The surface this nanobody covers on its target, a UrcA family protein from Alphaproteobacteria, is a stretch of beta strand and the helix beside it. It offers exposed backbone, hydrophobic patches and several arginines. Every structure and outcome here is a prediction, with no measured affinity behind it.

Target: MLVAAAVATSAVETWTAGDDGLTQRFAEDLRLATAAMTGPPLRATIAQIEPTSGGKWITTVTFRRAGRDIYVARCTRKERDLPQCAQRAAAAAERLLRKVR

Starting nanobody: QVQLQESGGGLVQAGGSLRLSCAASGRTDELSVMGWFRQAPGKEREFVATIESNDSMEYYTDSVKGRFTISRDNAKNTVYLQMNSLKPDDTAVYYCAAKERYNGGDFEADGMDYWGQGTQVTVSS

Predicted structure:
């Protein structure tokens, strides 16, 4: 029985500016983490993930509603820990959806 | 308990910079988030920026994107807000805030456990 096919639409629409594997994997992680969220549309735009000195990477997610940027989440972690950044960005999206009133 | 002490506010011309500091004292080992809110005259207190205690996640309101940077010195239990390219619209009392427990970024004033007294930032045109 395929339950995952029943989730056709998320309130969070994820976009990415980068076509590299790291950024695309982060986008997939964010889409999965937000797949069940409901509410008015929220666009999450992911900048191409950038390296830093010191062996870490910066993820930047800009959340937009009705064409306006409303929040920016930045996360700096080692590559193996970037999935934690996606989970934290998903938590931010959930809180933004709750603040629609 | 935790006490928060802001410093670094003042008067600056548009385009200028200020650096706010917030030193935390007391039982700071349980703080998970520290950050900044601001309140302009006649407006509600609004979120500006927060940083998680593990240094991995920074959250900013859109209007300060690219201009403000939050950072943390864990050895001093101090959080900083570097404010560049200041605009008259940034004029407000800036409050340091902190939260003991979280499960992600927290953008609501009602969710904060501790507050500082506020420091005035005035940006003249």
């Amino acid at each position: 029985m395929l339950v995952a096919a029943a989730v056709a639409t998320s309130a969070v629409e994820t976009w990415t500016a980068g076509d590299d594997g790291l950024t695309q994997r982060f986008a997939e992680d964010l889409r999965l983490a937000t797949a069940a969220m409901t509410g008015p549309p929220l666009r999450a735009t992911i900048a191409q993930i950038e390296p830093t000195s010191g062996g870490k990477w910066i993820t930047t997610v800009t959340f937009r509603r009705a064409g306006r940027d409303i929040y920016v989440a930045r996360c700096t972690r080692k590559e193996r820990d970037l999935p934690q950044c996606a989970q934290r960005a998903a938590a931010a999206a959930e809180r933004l959806l709750r603040k629609v009133r | 308990q935790v006490q928060l002490q802001e410093s670094g506010g003042g008067l600056v011309q548009a385009g200028g910079s200020l650096r706010l500091s917030c030193a935390a004292s007391g039982r700071t080992d349980e703080l998970s988030v520290m950050g900044w809110f601001r309140q302009a005259p006649g407006k509600e207190r609004e979120f500006v920026a927060t940083i998680e205690s593990n240094d991995s996640m920074e959250y900013y309101t859109d209007s300060v994107k690219g201009r403000f940077t939050i950072s943390r010195d864990n050895a001093k239990n101090t959080v900083y807000l570097q404010m560049n390219s200041l605009k008259p619209d940034d004029t407000a009392v800036y409050y340091c805030a902190a939260k003991e427990r979280y499960n992600g970024g927290d953008f609501e004033a009602d969710g904060m456990d501790y507050w500082g007294q506020g420091t005035q930032v005035t940006v003249s045109s």

Numbering runs sequentially along each chain, not by an antibody scheme, and every mutation is in the binder. Initially, binder Glu58, Tyr60 and Asp62 form backbone hydrogen bonds with target strand residues Arg74, Val72 and Ile70. From the binder's CDR2 loop, Met57 and Tyr59 touch both strand and helix, as does Phe107 from CDR3. Each mutant is built on the best design so far, the incumbent, and compared with it.

What happens with M57E+E58A+Y102R? Binder Met57 rests on target Ala73, Cys75 and Arg88, Glu58 forms a salt bridge with target Arg74, and Tyr102 grazes Arg88.

Prediction: The mutant scores below the starting design and cannot be placed reliably. Losing both hydrophobic packing and a salt bridge is a plausible cause, though the mutations cannot be judged separately.

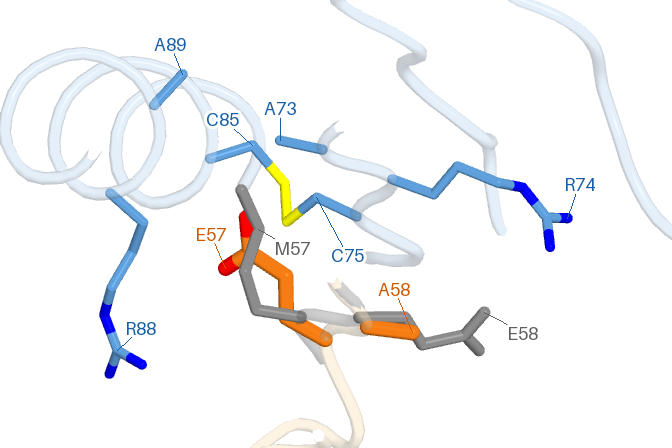
M57E+E58A overlaid on the earlier pose near target Arg74, Cys75 and Arg88, with old side chains gray, new ones orange and target residues blue. These views use one predicted model apiece and draw its polar contacts as dashes; the text goes by what most predictions agree on, which may be fewer bonds.

How does Y102K+N103G+D106P fare in CDR3? Binder Tyr102 and Asp106 only brush target Arg88 and Arg95, respectively, and Asn103 has no lasting contact.

Prediction: Predicted affinity increases greatly, and this becomes the incumbent. Pro106 now lies against target Arg95, although binder Gly105 loses its backbone hydrogen bond to that residue. Proline restricts the backbone while glycine permits unusual turns, so together they may favor a loop shape that fits the helix.

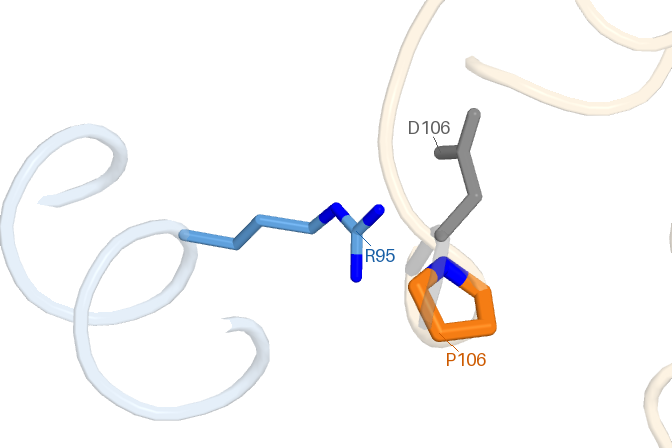
D106P beside target Arg95.

What should we expect from D55G+S56N+E108D? In the incumbent, Asp55 forms a salt bridge with target Arg88, Ser56 skims the target strand from Arg74 to Arg77, and Glu108 leans on target Lys99.

Prediction: The set is expected to reduce affinity sharply, leaving no dependable pose. The likeliest cost is the Arg88 salt bridge, which glycine cannot make.

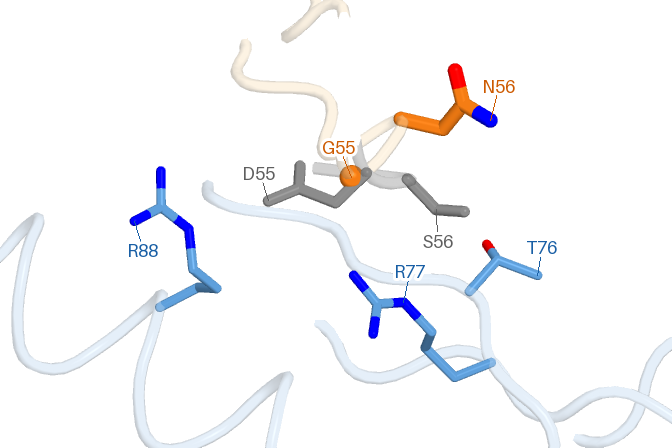
S56N+D55G overlaid on the earlier pose, with target Thr76, Arg77 and Arg88.

Where does V33L+S56D+F107H lead? Binder Val33 has no stable target contact, Ser56 lightly touches the strand, and Phe107 sits among target Tyr71, Ala92 and Leu96.

Prediction: It scores far below the incumbent, and its placement is uncertain. A more polar histidine might fit that hydrophobic patch less well in this particular sequence, but a triple mutant cannot establish that.

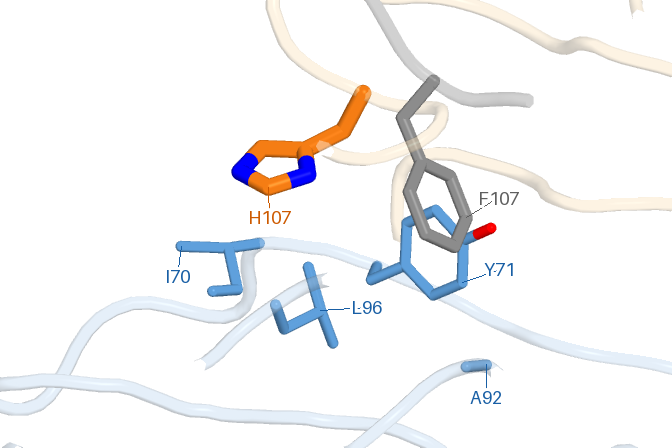
F107H with target Ile70, Tyr71, Ala92 and Leu96.

What about E52W+S56D+Y59I? Binder Glu52 pairs with the charge of target Arg88, Ser56 grazes the strand, and Tyr59 covers target Ala73 and Ala92.

Prediction: This is predicted to be severely damaging, and no convincing complex emerges. Tryptophan replaces a charge partner with bulk, and isoleucine may not span the two alanines as a flat ring does.

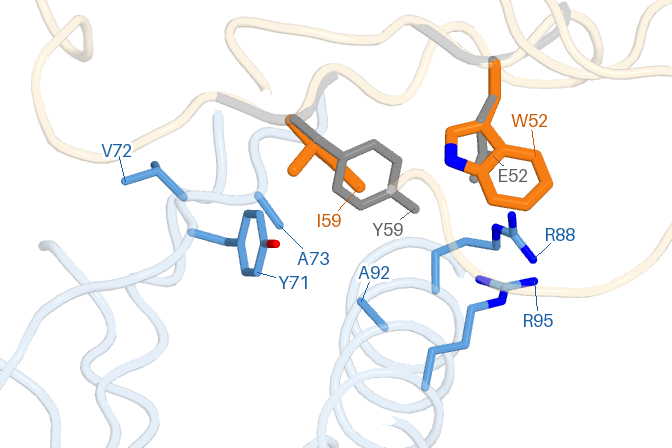
Y59I+E52W overlaid on the earlier pose, near target Ala73, Arg88 and Ala92.

How does the interface respond to S56W+E58V+F107E? Binder Ser56 borders the strand, Glu58 holds target Arg74 by backbone and side chain, and Phe107 contacts target Tyr71, Ala92 and Leu96.

Prediction: Predicted affinity decreases steeply, with no reliable pose. Valine cannot keep the salt bridge, and placing glutamate on a hydrophobic patch is probably costly, even on an arginine-rich target.

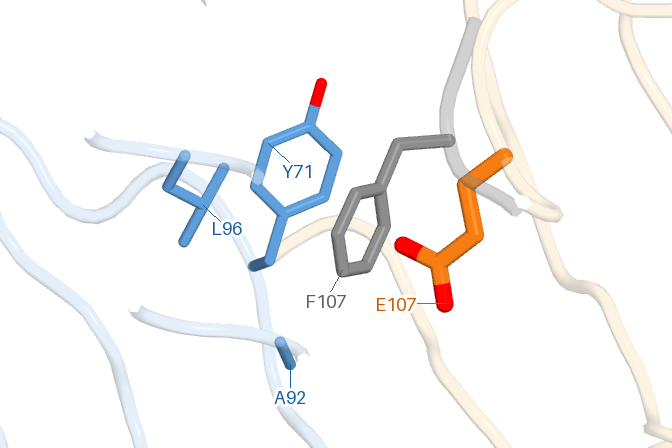
F107E overlaid on the earlier pose, with target Tyr71, Ala92 and Leu96.

What follows from P106R+F107V+D110G? Binder Pro106 lies against target Arg95, Phe107 covers the patch around target Tyr71, and Asp110 has no persistent contact.

Prediction: The mutant scores far below the incumbent and finds no clear position. The new arginine may repel Arg95, while valine offers less packing surface than a ring.

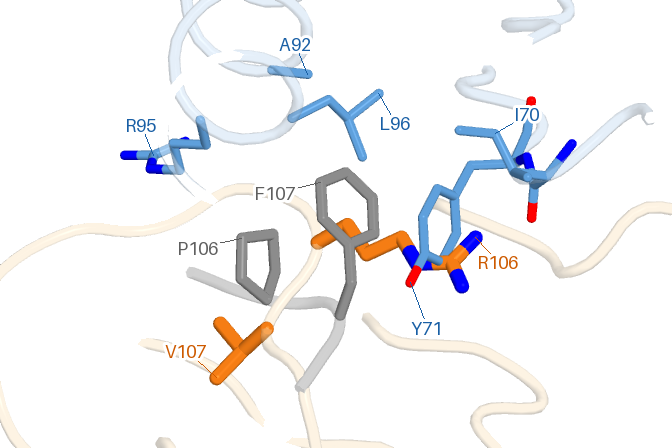
F107V+P106R overlaid on the earlier pose, near target Tyr71, Arg95 and Leu96.

And S56I+M57Q+F107G? Binder Ser56 brushes the strand, Met57 nestles among target Ala73, Cys75, Arg88 and Ala89, and Phe107 occupies the Tyr71 patch.

Prediction: These mutations are expected to reduce affinity greatly. No trustworthy pose remains, perhaps because two packing sites suffer together: glutamine is more polar than methionine, and glycine removes the ring altogether.

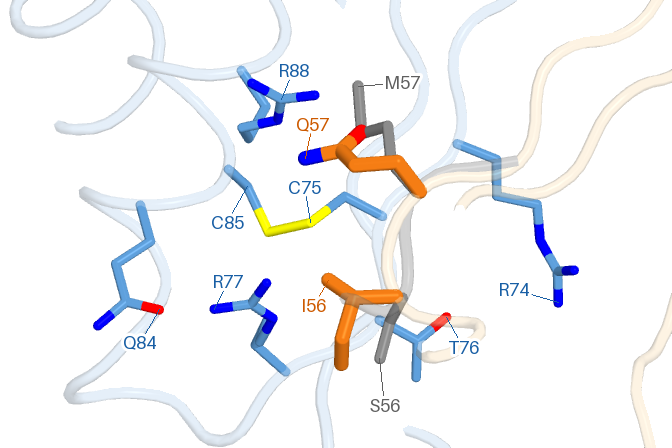
M57Q+S56I overlaid on the earlier pose, near target Cys75, Arg77 and Arg88.

What does V33L do alone? Binder Val33, in CDR1, makes no consistent contact with the target.

Prediction: It is expected to enhance affinity, and it is carried forward. Leu33 has no steady contact either, but binder Ser56 gains a hydrogen bond to target Arg77, and Met57 now reaches target Arg74. The larger side chain may adjust how CDR2 sits.

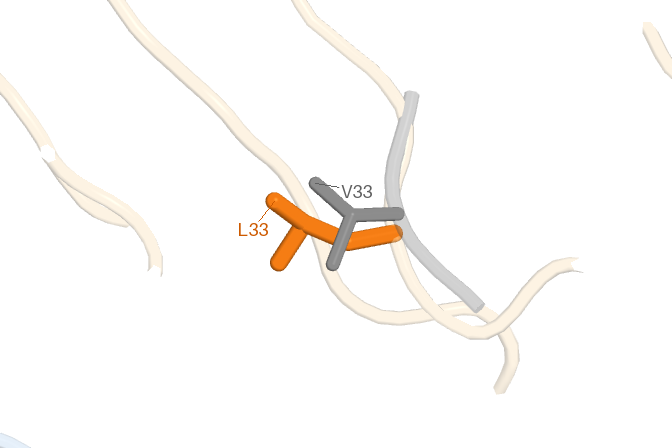
V33L, with no target residue near enough to draw.

With Leu33 in place, what comes of S56D+R101S+F107H? Binder Ser56 hydrogen-bonds to target Arg77 and the backbone of Thr76, Arg101 has no stable contact, and Phe107 still meets target Tyr71, Ala92 and Leu96.

Prediction: The combination is predicted to be advantageous and becomes the incumbent. Asp56 forms a salt bridge with Arg77, His107 settles against target Ile70 and Tyr71, and binder Tyr59 and Pro106 also reach Tyr71. In exchange, binder Glu52 loses its bridge to Arg88, Met57 its contact with Arg74, and Asp62 its backbone bond to Ile70.

This sequence differs from the poorly scoring V33L+S56D+F107H mutant only by R101S. That mutation therefore makes the difference in this background, perhaps by removing positive charge from a binder facing arginines, or by reshaping CDR3.

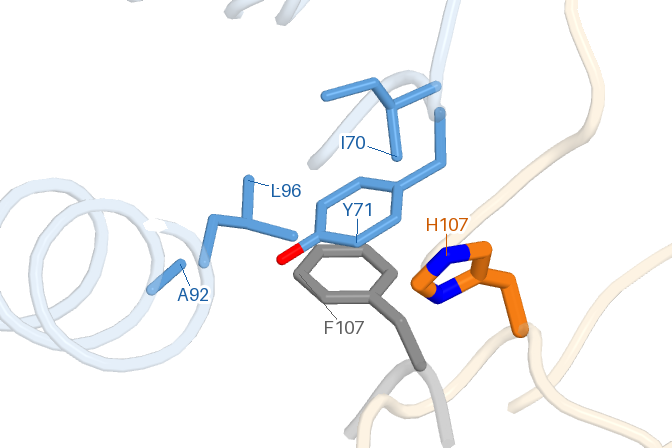
F107H among target Ile70, Tyr71, Ala92 and Leu96.

What is the effect of D29S+K99G+G104P? The binder's Asp29 and its own Lys99 lack steady contacts, while Gly104 just reaches target Arg95.

Prediction: The mutations are predicted to be tolerated, scoring about level, so the incumbent stays. Pro104 touches the target's Lys99, while binder Lys102 lies against the similarly charged Arg95. Added packing and repulsion may cancel.

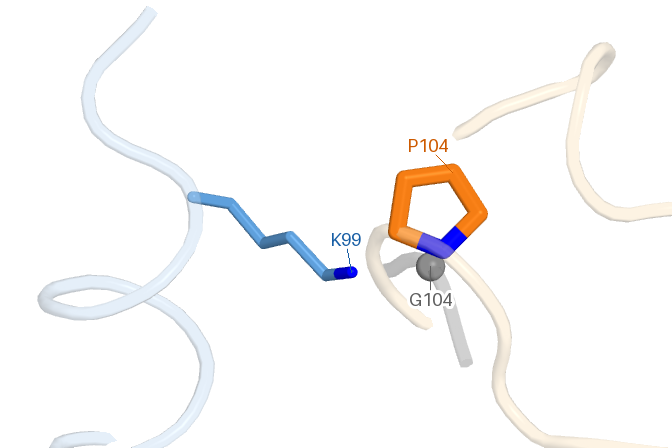
G104P beside target Lys99.

How about E30I+G104P+D110S? Binder Gly104 again starts at the edge of target Arg95, and neither Glu30 nor Asp110 has a regular target partner.

Prediction: Predicted affinity decreases sharply, and the pose is unresolved. Lost contacts do not explain this. Since G104P was tolerated in other company, suspicion falls on removing two acidic residues, which may help attract this basic surface.

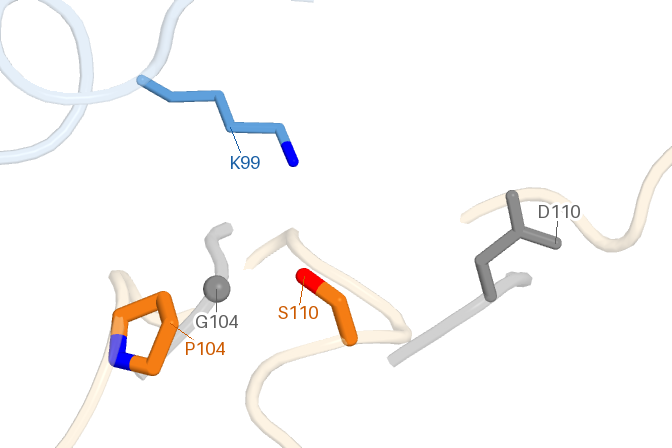
G104P+D110S with target Lys99.

What does S53T change? It adds a methyl group to binder Ser53, a CDR2 residue without sustained target contact.

Prediction: It is predicted to be highly damaging, with no credible placement. The contacts offer no explanation, though a branched side chain might distort the loop.

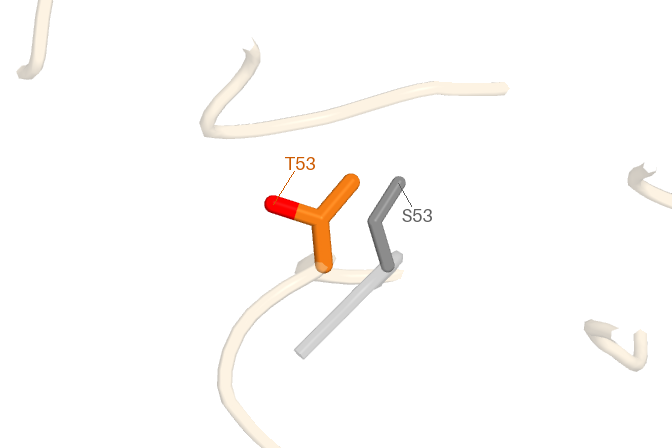
S53T, with no target residue within drawing range.

What if the mutations are S53T+N54D+K99G? None of binder Ser53, Asn54 and Lys99 consistently touches the target.

Prediction: This scores far below the incumbent. The binder shifts position, and Asp54 makes only glancing contact with target Arg88. The added mutations do not rescue S53T.

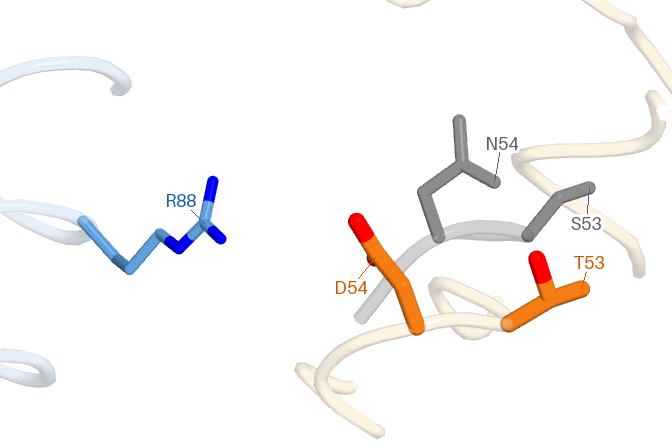
N54D+S53T with target Arg88.

And N54D by itself? Binder Asn54 has no fixed target partner, and aspartate keeps its size while adding negative charge.

Prediction: It too is expected to reduce affinity greatly. Asp54 gains no lasting contact, so the cause is unclear. It may disturb the loop beside binder Asp55 and Asp56; evidently extra negative charge does not help everywhere.

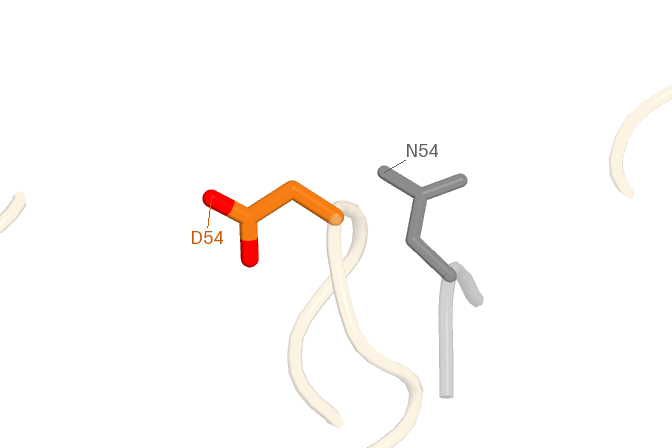
N54D, with no target residue close enough to show.

Where does G104A+P106R+D110G land? Binder Gly104 grazes target Arg95, Pro106 now rests on target Tyr71, and Asp110 has no stable contact.

Prediction: It scores far below the incumbent, without a reliable pose. Arginine may sacrifice proline's shape and packing while bringing positive charge near Arg95. Both mutants containing P106R also carry D110G, so their effects remain entangled.

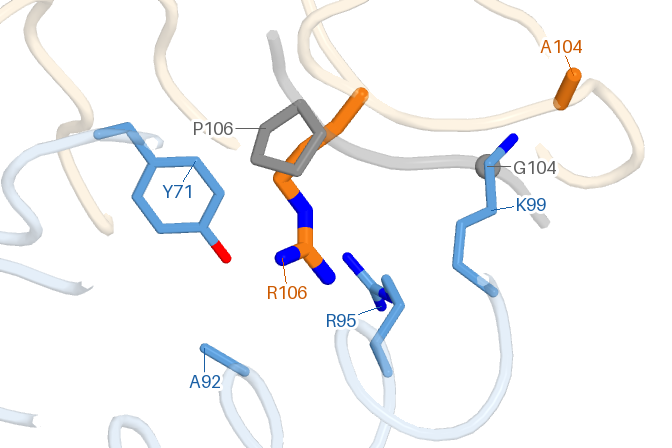
P106R+G104A overlaid on the earlier pose, near target Tyr71, Arg95 and Lys99.

What happens with D55N? Binder Asp55 lies against target Arg88 and forms a salt bridge with it.

Prediction: Predicted affinity decreases steeply, and no well-defined complex remains. Asparagine keeps nearly the same shape, which suggests that the negative charge is what matters here.

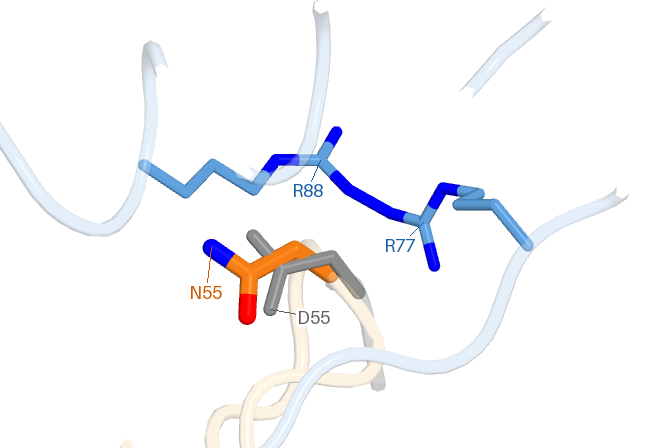
D55N overlaid on the earlier pose, with target Arg77 and Arg88.

How does D56Q compare? Binder Asp56 forms a salt bridge with target Arg77.

Prediction: The mutation is predicted to be strongly damaging. Gln56 only brushes Arg77, suggesting that a longer, neutral side chain cannot replace the charge pair.

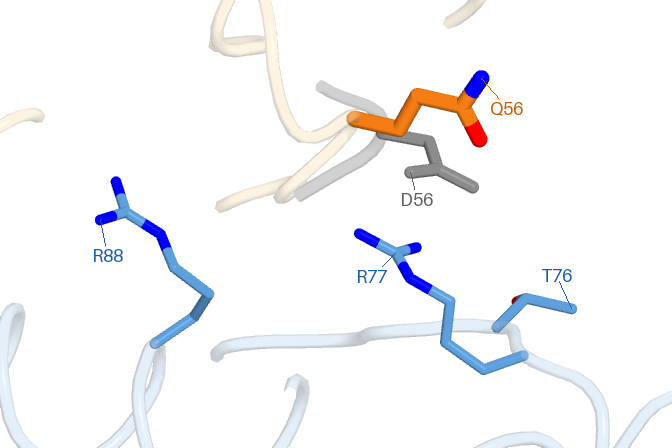
D56Q with target Thr76, Arg77 and Arg88.

The best design overall carries V33L+S56D+R101S+Y102K+N103G+D106P+F107H. It scores far above the start, and its interface is predicted with moderate confidence.

Final nanobody: QVQLQESGGGLVQAGGSLRLSCAASGRTDELSLMGWFRQAPGKEREFVATIESNDDMEYYTDSVKGRFTISRDNAKNTVYLQMNSLKPDDTAVYYCAAKESKGGGPHEADGMDYWGQGTQVTVSS

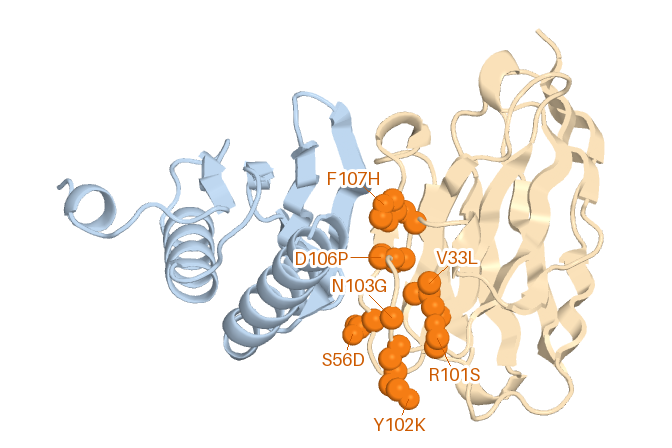
The whole final complex, with the target pale blue, the binder pale orange and side chains that differ from the start as orange spheres.

What, then, does this target want from a binder? The predictions favor acidic CDR2 side chains placed against its arginines: binder Asp55 with target Arg88, Asp56 with Arg77, and Glu58 with Arg74. Single mutants support the first two pairs, while the third was changed only in combinations. Along the target strand, binder Glu58 and Tyr60 supply backbone hydrogen bonds, and hydrophobic Met57 fits against target Cys75 and Arg88.

Around target Tyr71, the predictions favor rings, here binder Phe47, Tyr59, Pro106 and His107. Phenylalanine also serves at 107, and histidine scores well only alongside Ser101. Leu33 and Ser101 appear to help without steady contacts of their own.

The predictions argue against neutralizing binder Asp55 or Asp56, and against S53T or N54D, however conservative they look. Less certainly, since the evidence comes from combined mutations, they disfavor a polar residue at binder position 57, arginine at 106, a small or acidic residue at 107, and the loss of Asp110.